Substitutions in a minibinder against a Kibdelosporangium ATPase

The target was the ATPase AAA-type core domain-containing protein from Kibdelosporangium phytohabitans.

Target sequence: MTDESAPDTKAETPTEPQEFIAFLLAVNKGRSEKELTAALQKLVEAVQESRKGGKLTYTLNIAPSKADGAVNVTDSIAVKAPTLDRPTSIFFIDEAHNLVRNPANQNVLPFDH

Starting binder: MRTERLKELLAEWFRALFSSAGGKMETSDDGDTITFTLDFATAESAKKFQKALKEAKKKAKKE

Modelled complex:
Amino acid sequence: MTDESAPDTKAETPTEPQEFIAFLLAVNKGRSEKELTAALQKLVEAVQESRKGGKLTYTLNIAPSKADGAVNVTDSIAVKAPTLDRPTSIFFIDEAHNLVRNPANQNVLPFDH
Amino acid sequence: MRTERLKELLAEWFRALFSSAGGKMETSDDGDTITFTLDFATAESAKKFQKALKEAKKKAKKE
């Protein structure tokens, strides 16, 4: 079945992003839209705080279904968010080759009281 | 096969949403898979896209 004339009424209003959101709301019982919204919110916050760029990737797999006139739709969302520069922590290496905060034979640096 | 038409519609719809954001958009089409990658260089472009998404969602809920 072709859907070429389906949006021929009020649905033909010239707001194209609305059609994508309607599709997105239907995918994965609406969970994909929620995940995308949350991912984007986190991305905006990370970009703003770090002043570094980031990426949002949305992938759709659209494959023929066994049923005539049907397709199987699967999606995924990926975010590459920037991070803040991390502060440097100092650790010491003891004779057993473990990382420790203070040397066993010194009482020098109380980092986390 | 209708999958090609659906992918074209989704790309057009997604591009319309992204056009207000000012970032880079890449689209990859590999058989059954279409990928949209949005590259935001600044917080301003990411906020514009977030706003566009929120506005589109409001309109979709009203209908």
């Amino acid at each position: 079945m072709t859907d070429e004339s389906a949006p021929d009424t009020k649905a033909e209003t010239p707001t194209e992003p609305q059609e994508f959101i309607a599709f997105l709301l239907a995918v994965n019982k609406g969970r994909s839209e929620k995940e995308l919204t949350a991912a984007l919110q986190k991305l905006v916050e990370a970009v703003q705080e770090s002043r570094k760029g980031g990426k949002l990737t949305y992938t759709l797999n659209i494959a023929p279904s066994k049923a005539d006139g049907a397709v199987n739709v699967t999606d995924s969302i990926a975010v590459k968010a920037p991070t803040l520069d991390r502060p440097t922590s100092i650790f010491f290496i003891d004779e057993a080759h473990n990382l420790v905060r203070n040397p066993a034979n010194q009482n020098v640096l109380p980092f986390d009281h | 096969m209708r999958t090609e038409r659906l992918k074209e519609l989704l790309a057009e719809w997604f591009r319309a949403l992204f056009s207000s954001a000012g970032g880079k958009m890449e689209t990859s089409d590999d058989g059954d898979t279409i990928t949209f990658t949005l590259d935001f260089a600044t917080a301003e472009s990411a906020k514009k896209f977030q706003k566009a998404l929120k506005e589109a969602k409001k309109k979709a809920k009203k209908e």

All structures and binding outcomes here were computed, and none was measured.

Trial 1 made D32N in a binder loop, where Asp32 had a backbone hydrogen bond with the target's Ile62 and touched its Ala63. Compared with the starting design, it produced equivalent predicted binding and was not kept. Asn32 lost the Ala63 contact but held the hydrogen bond, which probably needs no particular side chain.

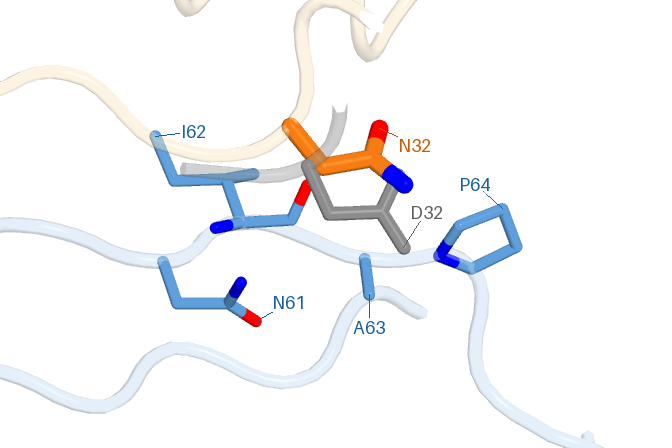
D32N near target Asn61, Ile62, Ala63 and Pro64, with the old side chain gray, the new one orange and target residues blue. Each close-up shows one of several predicted models, with close polar atoms joined by dashes; some don't hold up in repeat predictions, and the text doesn't count them.

Trial 2 made L53M in the binder's second helix, where Leu53 lay against target Ile21. It would seem to have left predicted affinity higher, and this became the working design. Met53 kept Ile21 and also reached target Leu36, while binder Phe36 gained contacts with target Phe20, Tyr58 and Leu60. The longer, flexible side chain probably fitted the hydrophobic space between the target's helices better.

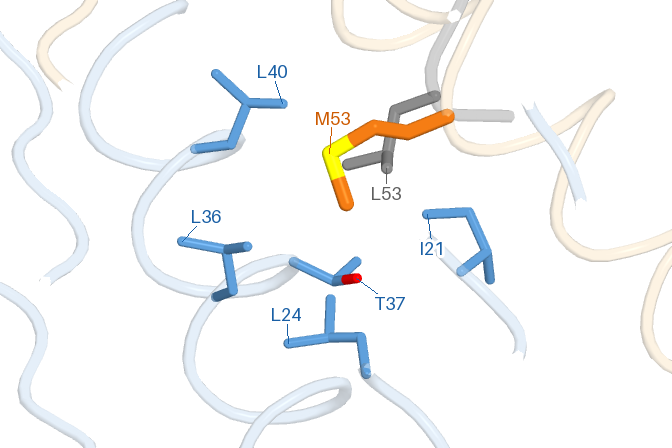
L53M with target Ile21, Leu24, Leu36, Thr37 and Leu40.

Trial 3 made E12P in the first helix, where Glu12 touched target Thr15. It was predicted to be very detrimental to binding and was dropped. Pro12 only grazed target Glu16, and distant contacts disappeared, including binder Phe36 with target Phe20. Proline cannot donate a helical hydrogen bond, so it likely distorted the helix.

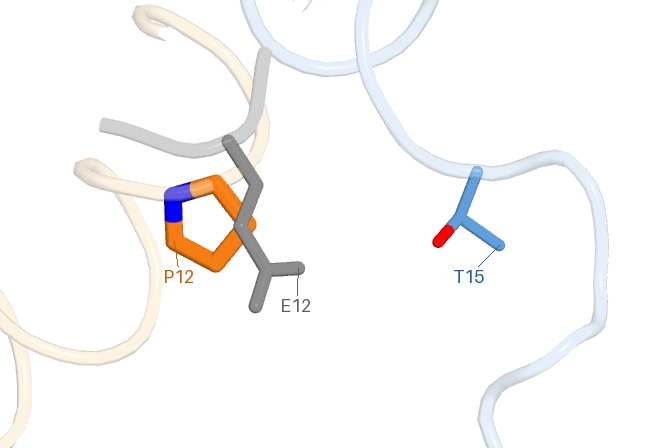
E12P beside target Thr15.

Trial 4 made A56L in the second helix, where Ala56 sat against target Pro17 and Ile21. Relative to the working design it gave looser predicted binding, so alanine stayed. Leu56 touched the same residues, but binder Leu17 lost target Pro17 and binder Phe36 lost Phe20. Extra bulk in a snug spot may have pushed neighboring side chains off the target.

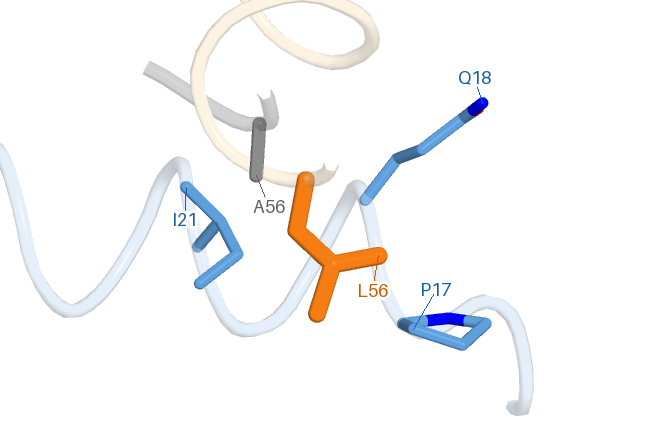
A56L with target Pro17, Gln18 and Ile21.

Trial 5 made F49P in the same helix, where Phe49 rested on target Leu40. Modelled affinity came out lower, and the substitution was discarded. Pro49 hardly reached Leu40, and the binder's second strand lost side-chain contacts with target Tyr58 and Leu56. Losing the large ring and straining the helix could both have contributed.

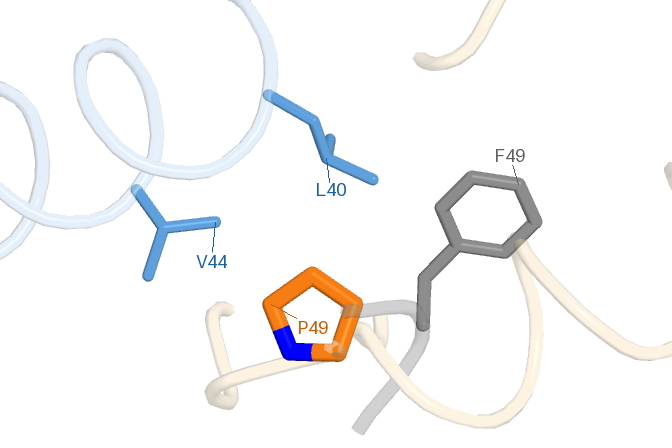
F49P with target Leu40 and Val44.

Trial 6 made L17N in the first helix, where Leu17 contacted target Pro17. The prediction was strongly unfavorable for binding, and leucine was retained. Asn17 found no lasting partner, and the binder's hydrogen bonds to target Gln41 and Gln48 vanished. A polar amide probably suited this nonpolar patch poorly.

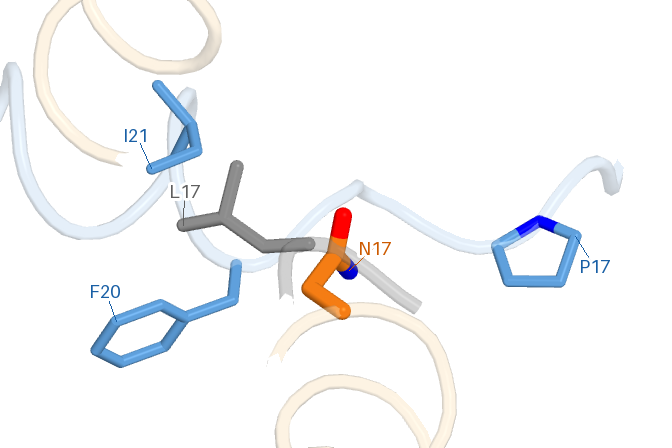
L17N with target Pro17, Phe20 and Ile21.

Trial 7 made L38F in the second strand, where Leu38 met target Leu56 through both its side chain and a backbone hydrogen bond. Predicted binding matched that of the working design, which stayed unchanged. Phe38 preserved both interactions, while contacts along the first helix were reshuffled. The site apparently accepted a larger hydrophobic residue without rewarding it.

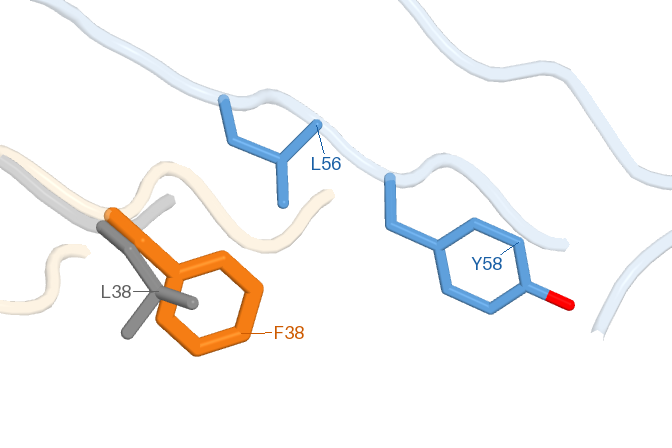
L38F with target Leu56 and Tyr58.

Trial 8 combined D32N, L38E, Q50F and K57Y. Asp32 and Leu38 had bonded to the target backbone, with Leu38 also touching Leu56. In the second helix, Gln50 had touched target Leu40 and hydrogen-bonded to Gln41, and Lys57 had touched Ile21 and formed a salt bridge with Glu33. The set left predicted affinity far lower and was rejected. Phe50 and Tyr57 reached target Val44 and Leu25 respectively but gave up those polar bonds, and Glu38 kept only its backbone bond. D32N had been neutral alone, so suspicion falls on the others, particularly the charge beside hydrophobic Leu56.

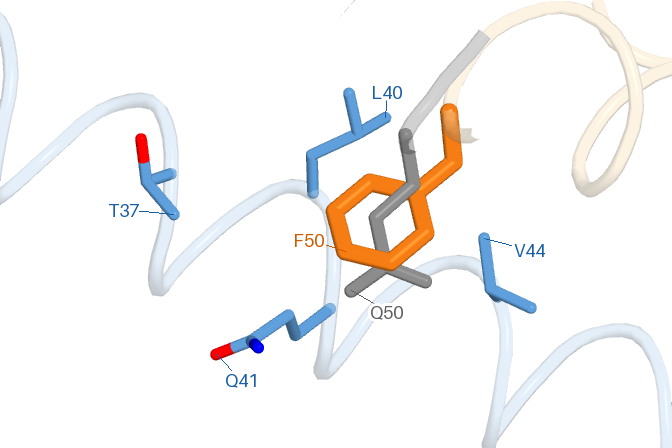
Q50F with target Thr37, Leu40, Gln41 and Val44.

Trial 9 combined L10I, A41V, A43V and K57L. Leu10, in the first helix, had contacted target Phe20, Phe23 and Leu60, and loop residue Ala41 had skimmed Lys52 and Gly53. Ala43, in the second helix, had touched target Val47 and Gln48, and Lys57 had paired with Glu33. The combination was predicted to be detrimental and was not kept. The valines changed little, but Ile10 retained only Phe23 and Leu57 could not form the salt bridge. Either loss might explain the result.

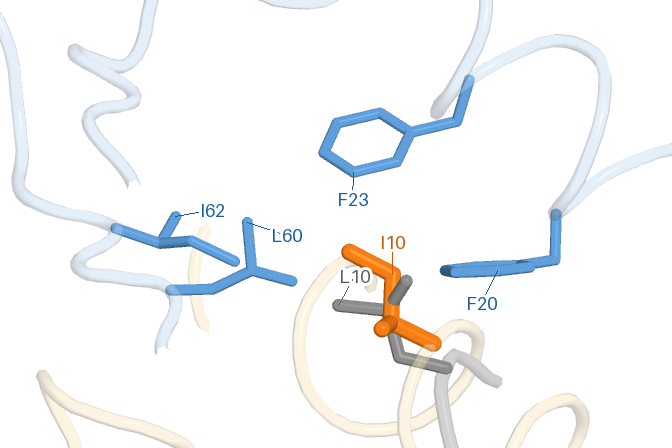
L10I with target Phe20, Phe23, Leu60 and Ile62.

Trial 10 combined L10R, F36K, A46N and K61G. Leu10 and the strand residue Phe36 had shared target Phe20 and Leu60, with Phe36 also meeting Tyr58. In the second helix, Ala46 had touched target Val44 and Lys61 had brushed Leu25. This produced much looser predicted binding than the working design and was discarded. The binder could not be placed reliably, so its new contacts were unknown. Putting positive charges into a hydrophobic cluster is a plausible cause.

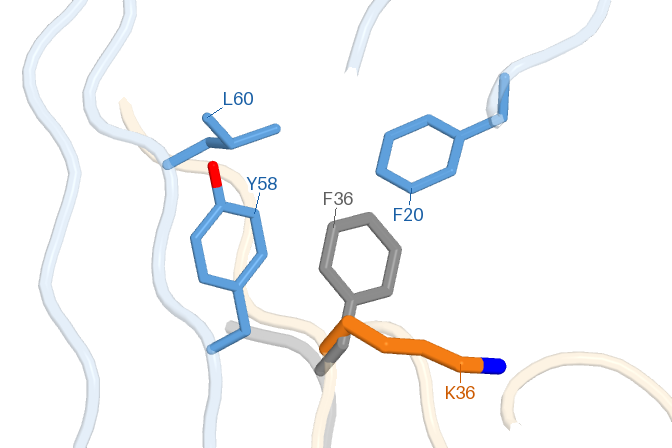
F36K with target Phe20, Tyr58 and Leu60.

Trial 11 made T37D in the second strand, where Thr37 lay against target Lys55. It would seem to have left computed affinity where it was, and it was not adopted. Asp37 added a salt bridge to Lys55 and a hydrogen bond to target Thr57. Such bonds may do little more than replace those made with water.

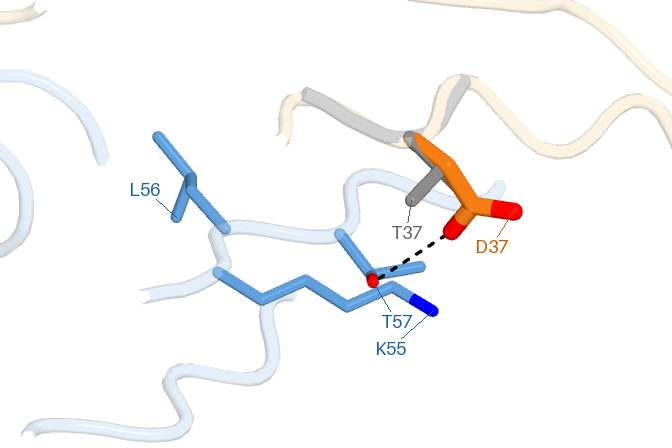
T37D with target Lys55, Leu56 and Thr57.

Trial 12 combined L10R, L38F, D39T and A60T. Leu10 had sat in the cluster around target Phe20, Leu38 against Leu56, and Asp39 loosely by Gly54 and Lys55. Ala60, late in the second helix, had touched target Gln18, Ile21 and Ala22. The set was predicted to harm binding badly and was dropped. Positions 38 and 39 kept their contacts, but Arg10 left the cluster for target Ile62, and Thr60 traded Gln18 and Ile21 for Leu25. Arg10 is a likely culprit, although it was never tested alone.

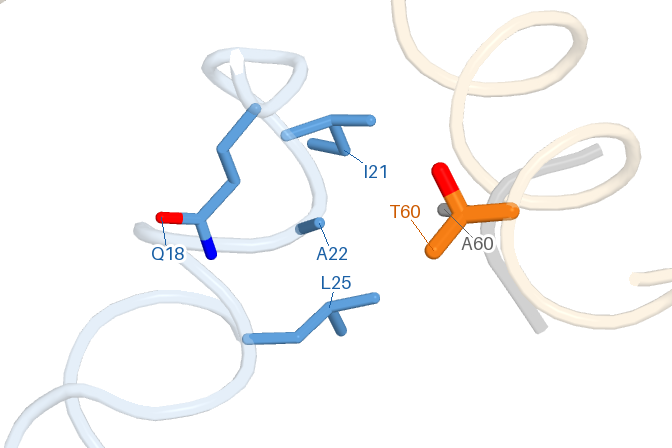
A60T with target Gln18, Ile21, Ala22 and Leu25.

Trial 13 combined F14Y, D32Q, A56I and A60Y. Phe14, in the first helix, had lightly touched target Phe20, Asp32 had bonded to Ile62, and both alanines had faced the target helix around Ile21. Modelled binding was far looser than for the working design, so none was kept. Gln32 held its backbone bond and Tyr14 had no stable contact. Ile56 kept its partners, while Tyr60 shifted from target Gln18 toward Leu25. Enlarging both alanines may have crowded the helices, as A56L had suggested.

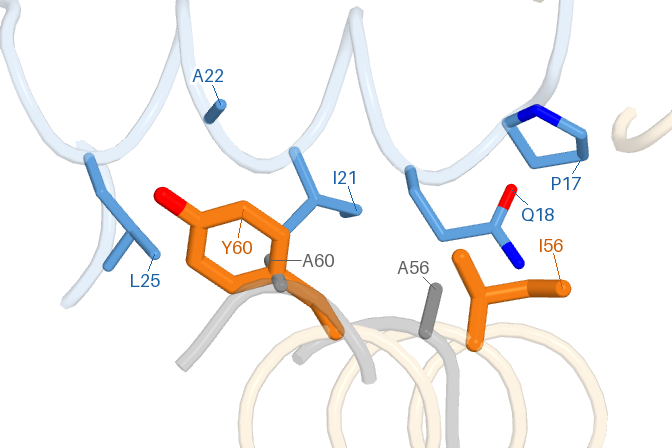
A60Y and A56I with target Pro17, Gln18, Ile21, Ala22 and Leu25.

Trial 14 combined D32T, T35P, L38F and A46V. Asp32 and Leu38 had bonded to the target's strand, Thr35 had lain loosely by its Thr57, Tyr58 and Thr59, and Ala46 had touched Val44. Expected affinity fell sharply, and the set was rejected. No dependable binding arrangement emerged. Proline in the middle of the pairing strand may have disrupted the sheet, though this was not isolated.

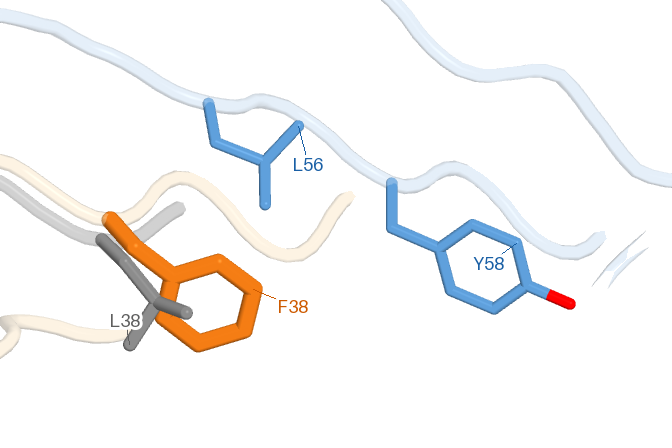
L38F with target Leu56 and Tyr58.

Trial 15 combined W13I, I34F, T35Q and A43R. Trp13, in the first helix, had covered target Thr15, Glu19 and Phe20, and Ile34 had bonded to the backbone of Leu60. Thr35 had grazed the target's strand, and Ala43 had touched Val47 and Gln48. These were predicted to be highly detrimental together and were discarded. The binder's position was again uncertain, so contacts could not explain the result, though losing tryptophan's broad ring may have mattered.

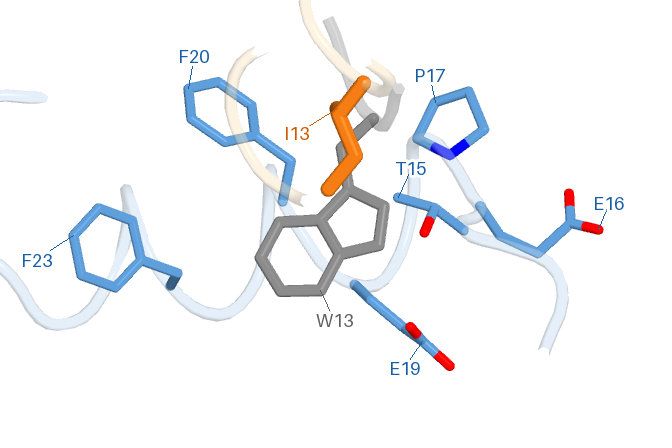
W13I with target Thr15, Glu16, Pro17, Glu19, Phe20 and Phe23.

Trial 16 combined K7R, T33I, A46I and E63N. Lys7, in the first helix, had no regular partner, and Thr33, in the second strand, had hydrogen-bonded to target Asn61. Ala46 had touched only Val44, and the terminal Glu63 had sat near the like-charged target Glu19. Together they produced much tighter predicted binding and became the working design. Arg7 reached target Ile62, Ile33 rested against Asn61, and Ile46 spread across Leu43, Val44 and Val47. Asn63 removed a negative side chain. Fuller hydrophobic packing and less repulsion probably both helped, but no single substitution can be credited.

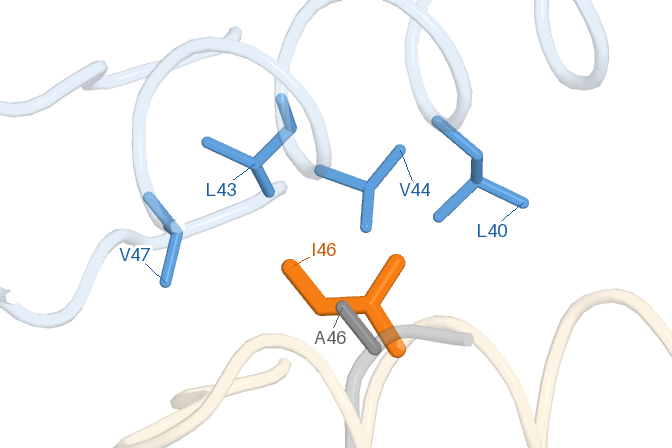
A46I with target Leu40, Leu43, Val44 and Val47.

Trial 17 made F36N in the second strand, where Phe36 now showed only its backbone hydrogen bond to target Tyr58. It left predicted affinity far lower, and phenylalanine stayed. Asn36 kept that bond, but the first helix shifted, with binder Leu10 losing target Phe20 and Ala16 losing Glu16 and Pro17. The ring may have been supporting the hydrophobic core that positioned this helix.

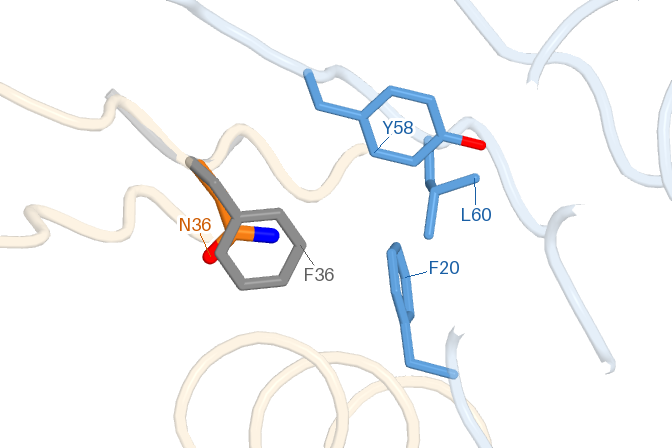
F36N with target Phe20, Tyr58 and Leu60.

The best design overall came from trial 16 and carried K7R, T33I, A46I, L53M and E63N. It was predicted to bind far better than the start, with a confidently modelled interface.

Final binder: MRTERLRELLAEWFRALFSSAGGKMETSDDGDIITFTLDFATAESIKKFQKAMKEAKKKAKKN

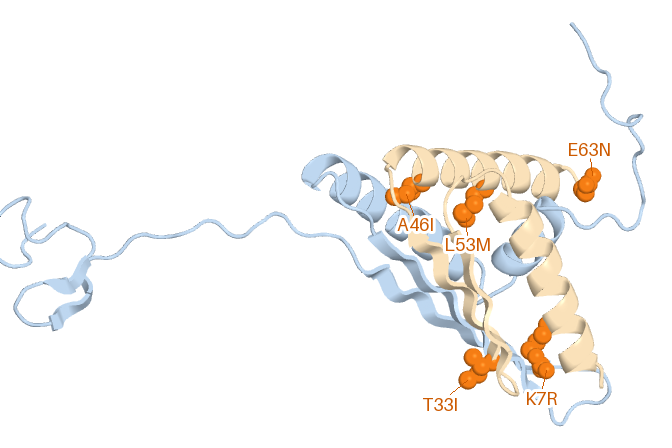
The whole final complex, with the target pale blue, the binder pale orange and side chains that differ from the start as orange spheres.

For this target, the predictions favor a binder strand whose backbone, from positions 32 to 40, pairs with the target's Gly54 to Ile62, backed by hydrophobic helices. On the binder, they favor Leu10, Trp13 and Leu17 around target Pro17, Phe20 and Phe23, along with Phe36 and either leucine or phenylalanine at 38. Along the second helix they favor Phe49 on target Leu40, Met53 reaching Ile21 and Leu36, and a small residue at 56 and probably at 60. Ile46 against target Leu43, Val44 and Val47, an uncharged residue at 63, and Lys57 paired with target Glu33 also look useful, though these were only changed in groups. The predictions argue against proline within the helices or pairing strand, polar or charged residues at the hydrophobic positions, and extra bulk facing target Pro17 and Ile21.